Researcher: The target is a beta-lactamase hydrolase domain-containing protein from Corallococcus, possibly just one domain of it: MATERIKLGERWTVELSQPTRERVEALAAEGFRSLVNLRTSEEVGQALSPDEEGAVARQHGLQYLHMPVPPSNLGTEAARKFDEAVARLPAPTLVHCASGRRAGLLTLTQVARAEGLSGDDAVARAERLGIELNDQAKSILRQYADGEGRR

The starting design is a 64-residue minibinder: NSDEEIEKLKIELIELAKRNGFSKKEIKELLEFVIEDGETVRAIERYIRNLKEIAKEKRKRKRR

The predicted pose of the binder on its target:
Amino acid sequence: MATERIKLGERWTVELSQPTRERVEALAAEGFRSLVNLRTSEEVGQALSPDEEGAVARQHGLQYLHMPVPPSNLGTEAARKFDEAVARLPAPTLVHCASGRRAGLLTLTQVARAEGLSGDDAVARAERLGIELNDQAKSILRQYADGEGRR
Amino acid sequence: NSDEEIEKLKIELIELAKRNGFSKKEIKELLEFVIEDGETVRAIERYIRNLKEIAKEKRKRKRR
């Protein structure tokens, strides 16, 4: 089945679009323990608000994190905040935004630090996984992975 | 050529938004998010799918 999901190890799955209500309801039965939503509450084009999504997720036994990241605020600070915010979430975790760009980048920044990847190795990992990164996103990933802003 | 496909998809997104009752202001904001979130064929197609889900969820809310 062609899927809009990319697995990064056993901990992470990046959803490349917003999940439907039905998909959120099914995540626990699929084995997920946590759901992370990076959309802002003000974004147009949301079928469920972040609060509504959270209510559905928690009703179905998931731990839910809403960490709003405007696309214009992507950077190493957002990566640092993501790292901190997700540190205690039980795995496996689904991460999404609107189209997957924010979710893919921030999850990769976490994976790069957790696995000790250089910036170049992290970018190569993204390419092999099919995670689309523009030049700005690659720069953010390299900067974060290569130690600037490390804990 | 991929620029032409991107523009065609943006037009499709606008028309879908109009059919689903988005105001001109809301459509402008949506396009600004598309631009900031990345202007790839796949990303715009995901936004199109997202709008279809909005219509579906609005119908569910009416039944509740």

Where does it sit?

Modeller: Its second and third helices lie across several target loops and neighboring helices. On the second, binder L30 rests on target V44, F33 on target E43 and P71, and D37 meets target S99, R101 and R102. On the third, binder R46 pairs with target E4, Y47 lies against target A98 and S99, and I54 covers target G45, Q46 and A47. Every structure and every change in binding here is a prediction, with nothing measured. Each trial modifies the best design so far, the incumbent, and is compared with it.

Researcher: What happens with E26H and E29Q together?

Modeller: The pair scores below the incumbent. Both sit on the second helix near target V44. H26 settles against that valine, which E26 only brushed, while Q29 gives up the packing of E29 and just grazes target E42 and V44. One contact is traded for another and two negative charges disappear, so neither mutation can be singled out.

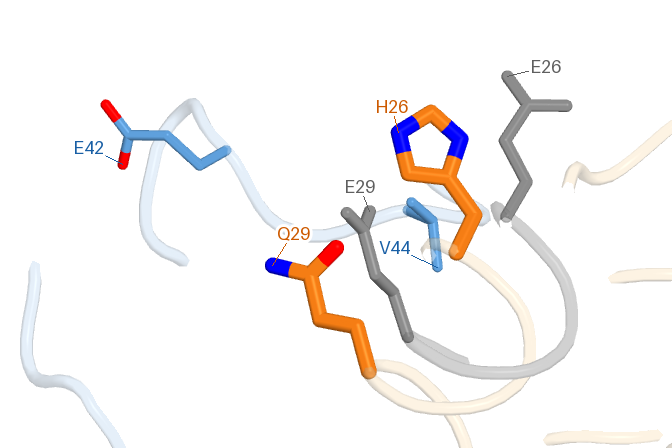
E26H and E29Q near target E42 and V44, with old side chains in gray, new ones in orange and target residues in blue. Throughout, dashed lines are the polar contacts of just the one model drawn; the text follows the consensus of the predictions, so the two can differ.

Researcher: And Y47F, on the third helix?

Modeller: The calculation disfavors it. Phenylalanine lies against target A98 and S99 as tyrosine did, but binder N50 stops packing against target Q18. Only a hydroxyl is removed, so that polar tip may matter, although no hydrogen bond from it to the target is evident.

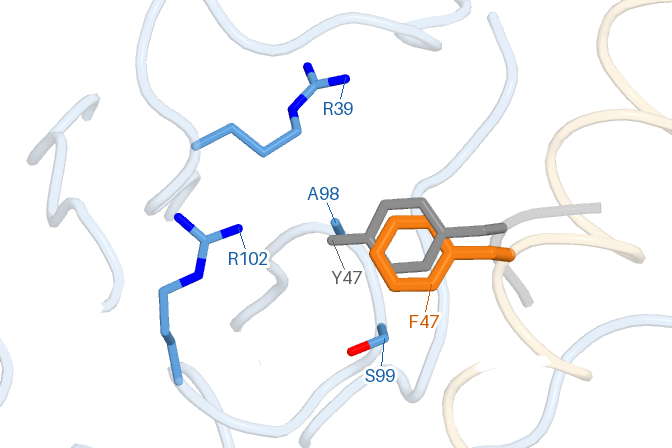
Y47F with target R39, A98, S99 and R102.

Researcher: What about Y47W?

Modeller: Tryptophan also scores below the incumbent. It keeps target A98 but loses S99. Binder L30, R46 and N50 lose packing against target V44, S99 and Q18 respectively, while binder F33 gains target V44 and R42 gains a salt bridge to target E4. The larger ring seems to shift its neighbors.

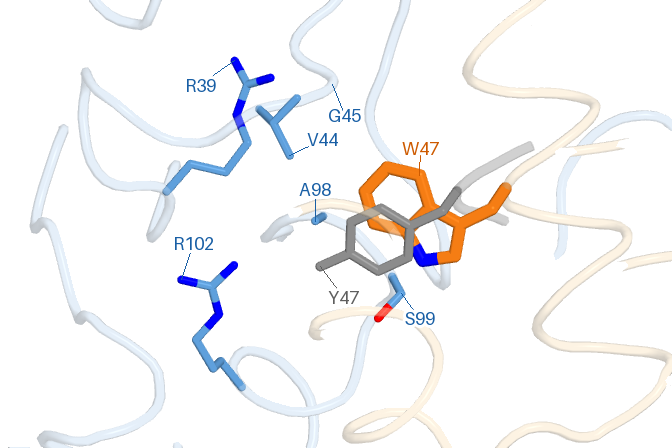
Y47W amid target R39, V44, G45, A98, S99 and R102.

Researcher: How does D37S fare?

Modeller: It is disfavored. At the end of the second helix, the aspartate hydrogen-bonds to target S99, makes a backbone hydrogen bond with target R101 and forms a salt bridge with target R102. Serine retains only faint contact with S99 and R101. Shorter and uncharged, it is probably a poor partner for this arginine-rich patch.

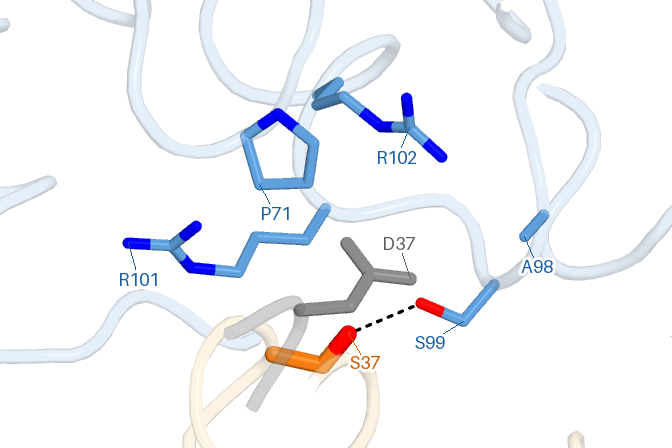
D37S facing target P71, A98, S99, R101 and R102.

Researcher: What does N50G do?

Modeller: It scores about level with the incumbent, which stays. The asparagine, midway along the third helix, packs against target Q18 and hydrogen-bonds to the backbone of target A98. Glycine merely skims target Q18 and A47, and binder R42 loses its salt bridge to target E132. The contacts don't explain why these losses cost so little.

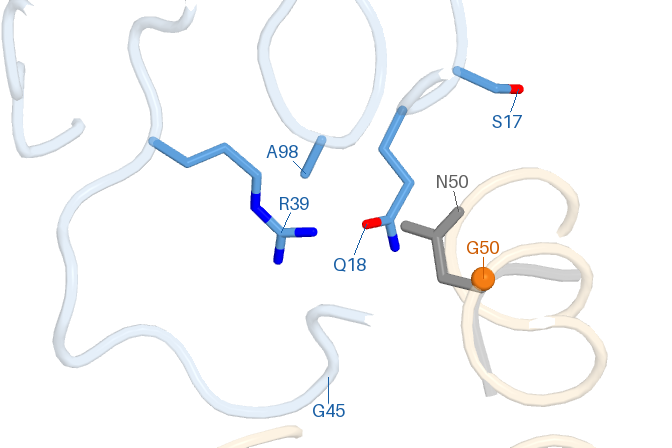
N50G with target S17, Q18, R39, G45 and A98.

Researcher: Suppose F33R is combined with N50S?

Modeller: That combination is disfavored by the calculation. R33 keeps target E43 but loses the ring's contact with target P71, and brings a positive charge close to target R102. S50 hydrogen-bonds to target Q18 instead of the A98 backbone. Binder E36, D37 and Y47 also each lose a contact. Repulsion at position 33 is a plausible cause, but neither mutation is tested alone.

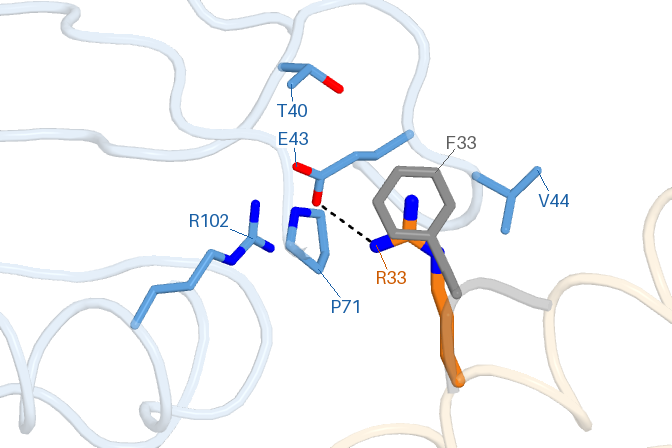
F33R among target T40, E43, V44, P71 and R102.

Researcher: And Y47K?

Modeller: Lysine scores below tyrosine. Where the ring lay on target A98 and S99, the flexible chain hardly reaches S99. Binder R46 loses packing on target S99, and N50 loses its hold on target Q18 and A98, despite new contacts for binder R42, N50 and I54. A positive charge may also be unwelcome near target R39 and R102.

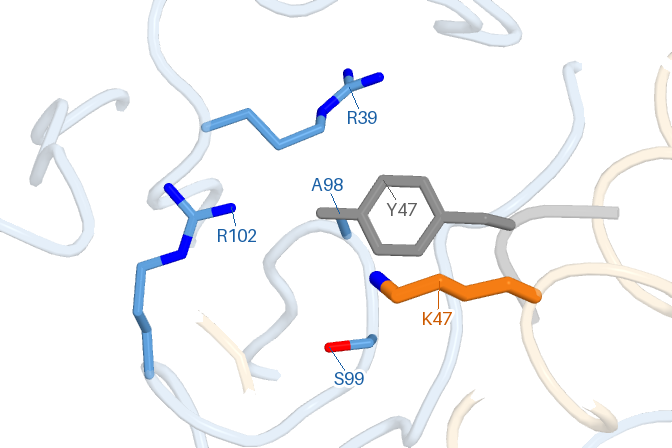
Y47K near target R39, A98, S99 and R102.

Researcher: What of F22K, in the loop before the second helix?

Modeller: The score is essentially unchanged, and the mutation is not kept. Phenylalanine only brushes target G45, and lysine makes no lasting contact. In this design the position appears to be peripheral.

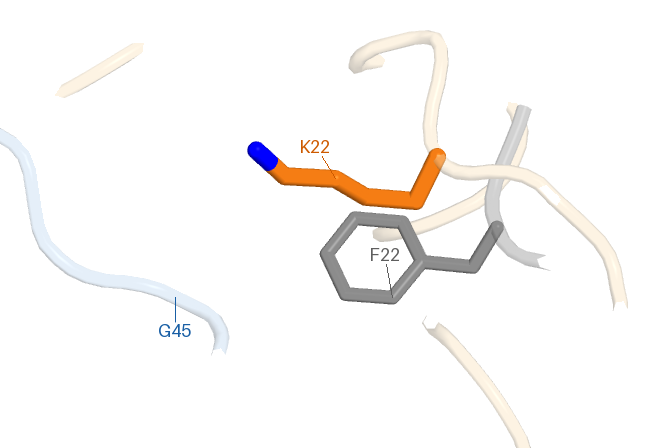
F22K beside target G45.

Researcher: How about R61S, near the end of the third helix?

Modeller: It scores below the incumbent. The arginine makes only slight contact with target A47 and L48, and serine has no stable contact at all. So small a loss doesn't account for the result.

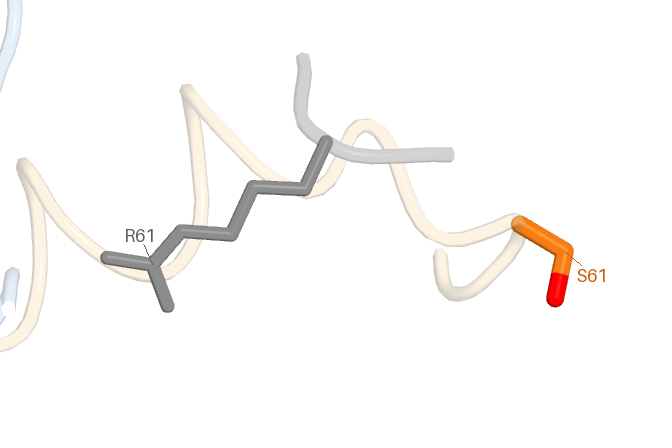
R61S, with the old binder overlaid on the new pose and no target residue near enough to draw.

Researcher: What comes of Y47H with I54V?

Modeller: The calculation favors the pair, and this design becomes the incumbent. H47 touches target A98 and S99 more lightly than tyrosine did, while V54 covers target G45, Q46 and A47 just as isoleucine did. Neither adds a contact, so the gain has no obvious source. Smaller side chains might let the helix seat more comfortably, but the credit belongs to the two jointly.

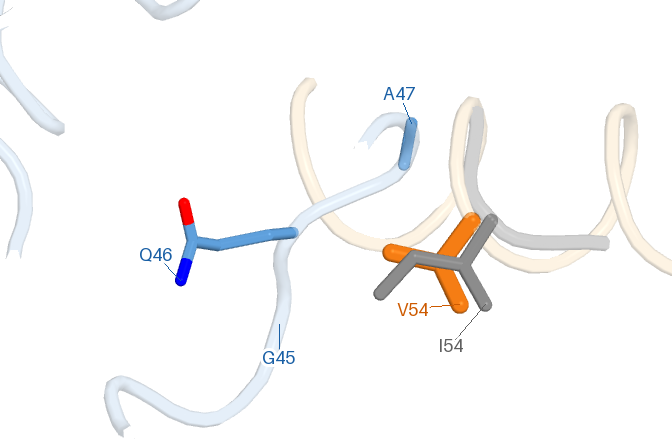
I54V against target G45, Q46 and A47.

Researcher: What does R61I do in this design?

Modeller: It makes little difference to the score, so arginine stays. In the new incumbent, R61 hydrogen-bonds to the backbone of target A47 and pairs with target E52, though it lies near the like-charged target R21. Isoleucine only grazes R21. Binder F33 gains packing on target A98 and R102, and binder R46 loses a salt bridge to target E132. Relief from repulsion may offset the lost bonds, as binder K60 also ceases to crowd target R21.

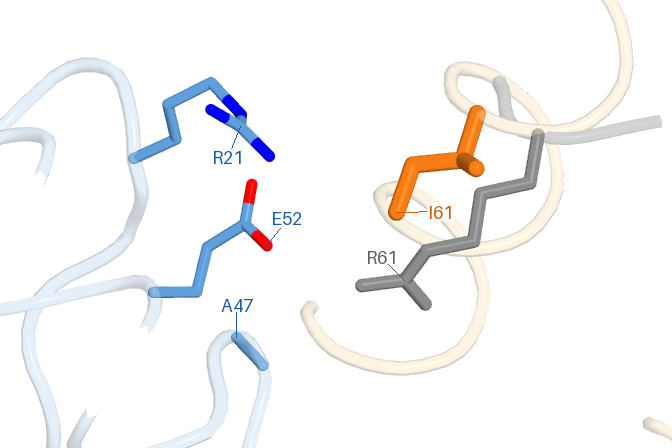
R61I with target R21, A47 and E52.

Researcher: And L30V with L51M?

Modeller: Together they score below the incumbent. Valine is shorter than leucine and scarcely reaches target V44, while methionine, on the third helix, loses the faint contact L51 had with target G45. Weaker hydrophobic packing is a reasonable inference, though either mutation could also disturb the binder's own core.

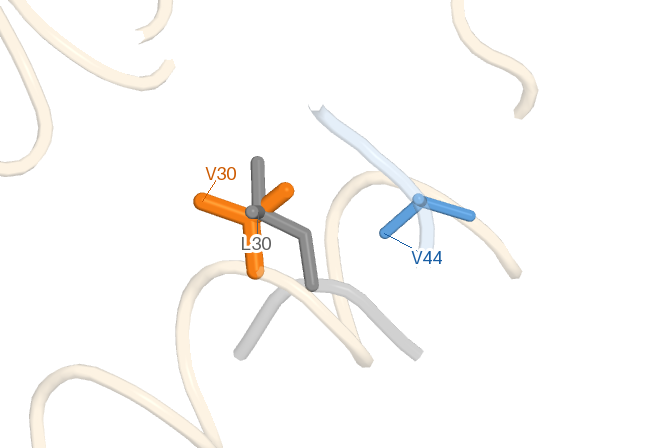
L30V next to target V44.

Researcher: What about H47F with R49E?

Modeller: This pair is disfavored. F47 packs on target A98, which histidine touched only lightly. R49 skimmed target M1, A2, E4 and S17, whereas glutamate skims only M1. Binder F22, F33 and R42 gain packing, but R46 loses its salt bridge to target E132. An acid may suit the neighborhood of target E4 poorly, and phenylalanine at 47 was disfavored earlier, so either could be responsible.

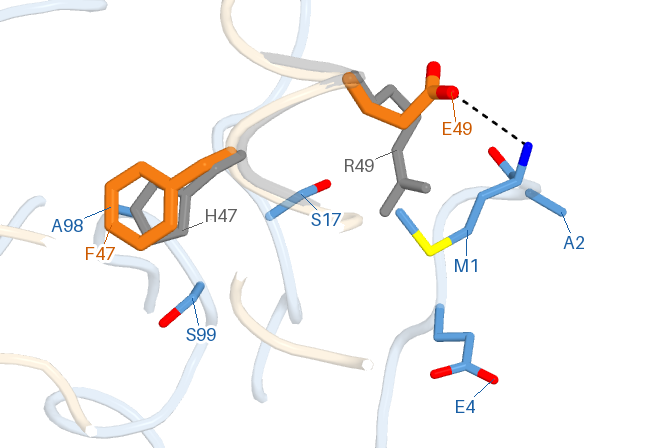
H47F and R49E with target M1, A2, E4, S17, A98 and S99.

Researcher: How does F33Y compare?

Modeller: It scores on a par with the incumbent and is not adopted. Tyrosine keeps the packing on target E43 and P71, extends it to target A98 and R102, and hydrogen-bonds to R102. Binder F22 also comes to rest on target V44. The site evidently accepts either ring, but extra contacts need not improve the prediction.

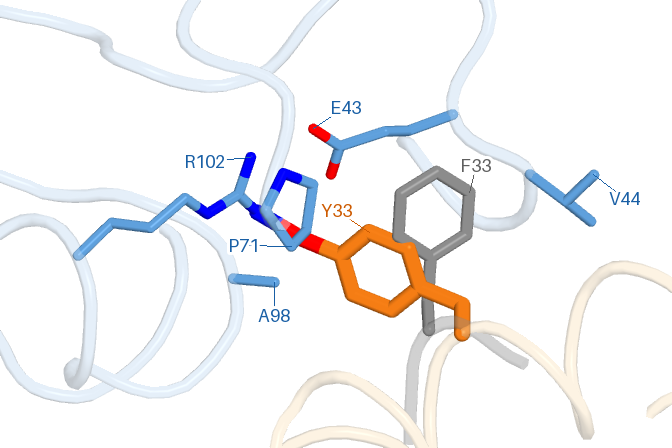
F33Y among target E43, V44, P71, A98 and R102.

Researcher: And R61Y?

Modeller: Tyrosine scores below arginine. It gives up the bonds to target A47 and E52 and only brushes target R21. Binder F22 and F33 gain packing, but E57 loses a salt bridge to target R21 and R46 loses packing on target S17. Isoleucine shed the same bonds at position 61 without a clear penalty, so these losses elsewhere may be the difference.

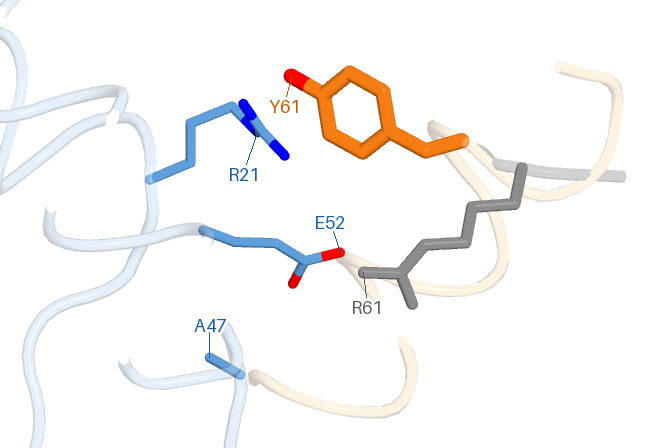
R61Y with target R21, A47 and E52.

Researcher: What happens with G38R, in the loop between the second and third helices?

Modeller: It scores far below the incumbent. Glycine lightly touches target R101, and arginine finds no lasting partner, although binder E36 gains a backbone hydrogen bond with R101. The contacts say little about a drop this large. The turn may need backbone angles that glycine adopts easily, and a positive charge near target R101 could add to the cost.

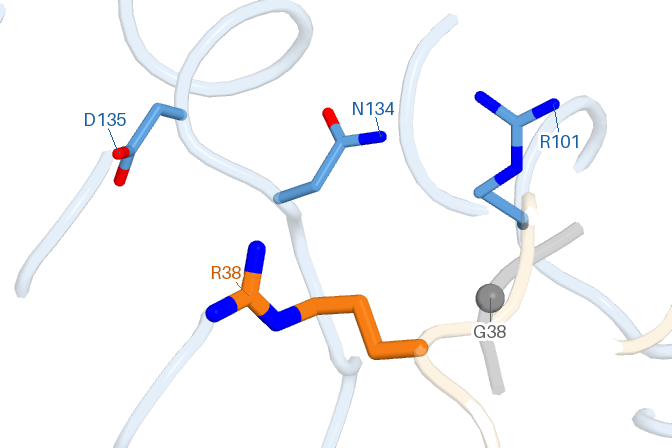
G38R near target R101, N134 and D135.

Researcher: And E36L, on the second helix?

Modeller: Leucine is favored by the calculation and is carried forward. Both residues pack on target P71, but a hydrocarbon side chain probably suits the nonpolar proline ring better than a charged one. Binder F22, F33 and R42 gain packing on target V44, R102 and E132 respectively. Binder R46 loses its salt bridge to target E132, while binder E53 and K60 no longer sit close to like charges on target E22 and R21.

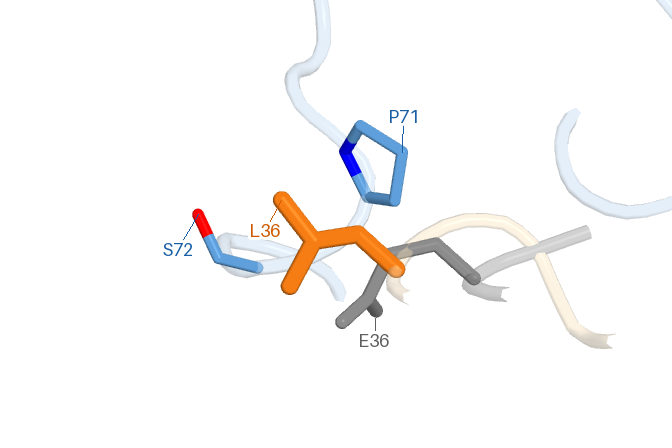
E36L beside target P71 and S72.

Researcher: Which design is best overall?

Modeller: The one carrying E36L, Y47H and I54V. It scores far above the start, and its interface is predicted with confidence: NSDEEIEKLKIELIELAKRNGFSKKEIKELLEFVILDGETVRAIERHIRNLKEVAKEKRKRKRR

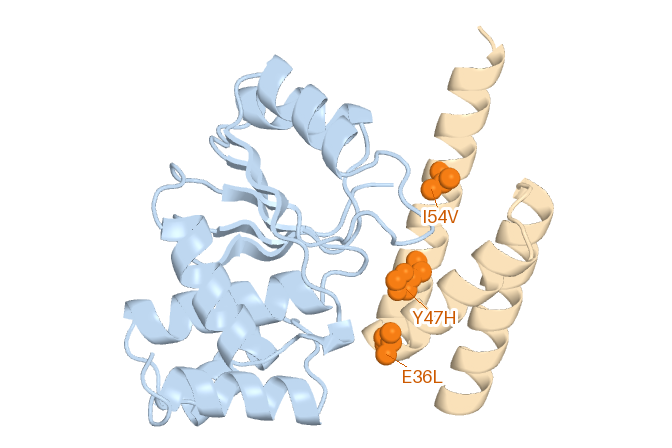
The whole final complex, with the target pale blue, the binder pale orange and side chains that differ from the start as orange spheres.

Researcher: So what does this target want from a binder?

Modeller: The predictions favor nonpolar cover for target P71 and V44: leucine at binder position 36, phenylalanine or tyrosine at 33, and probably leucine at 30. Beside target S99 and R101 they favor aspartate at 37 over serine, followed by glycine at 38.

On the third helix, they favor histidine at 47 together with valine at 54, the latter lying over target G45 to A47. Binder R46 links target E4 and S99, and E57 and K60 pair with target R21 and E22, though none of those three is varied. Binder N50 and R61 make polar contacts, yet glycine at 50 and isoleucine at 61 are each tolerated.

The substitution to avoid most is arginine at 38. The calculation also disfavors phenylalanine, tryptophan or lysine in place of tyrosine at 47, and serine or tyrosine at 61. More tentatively, it argues for keeping new positive charge away from target R101 and R102.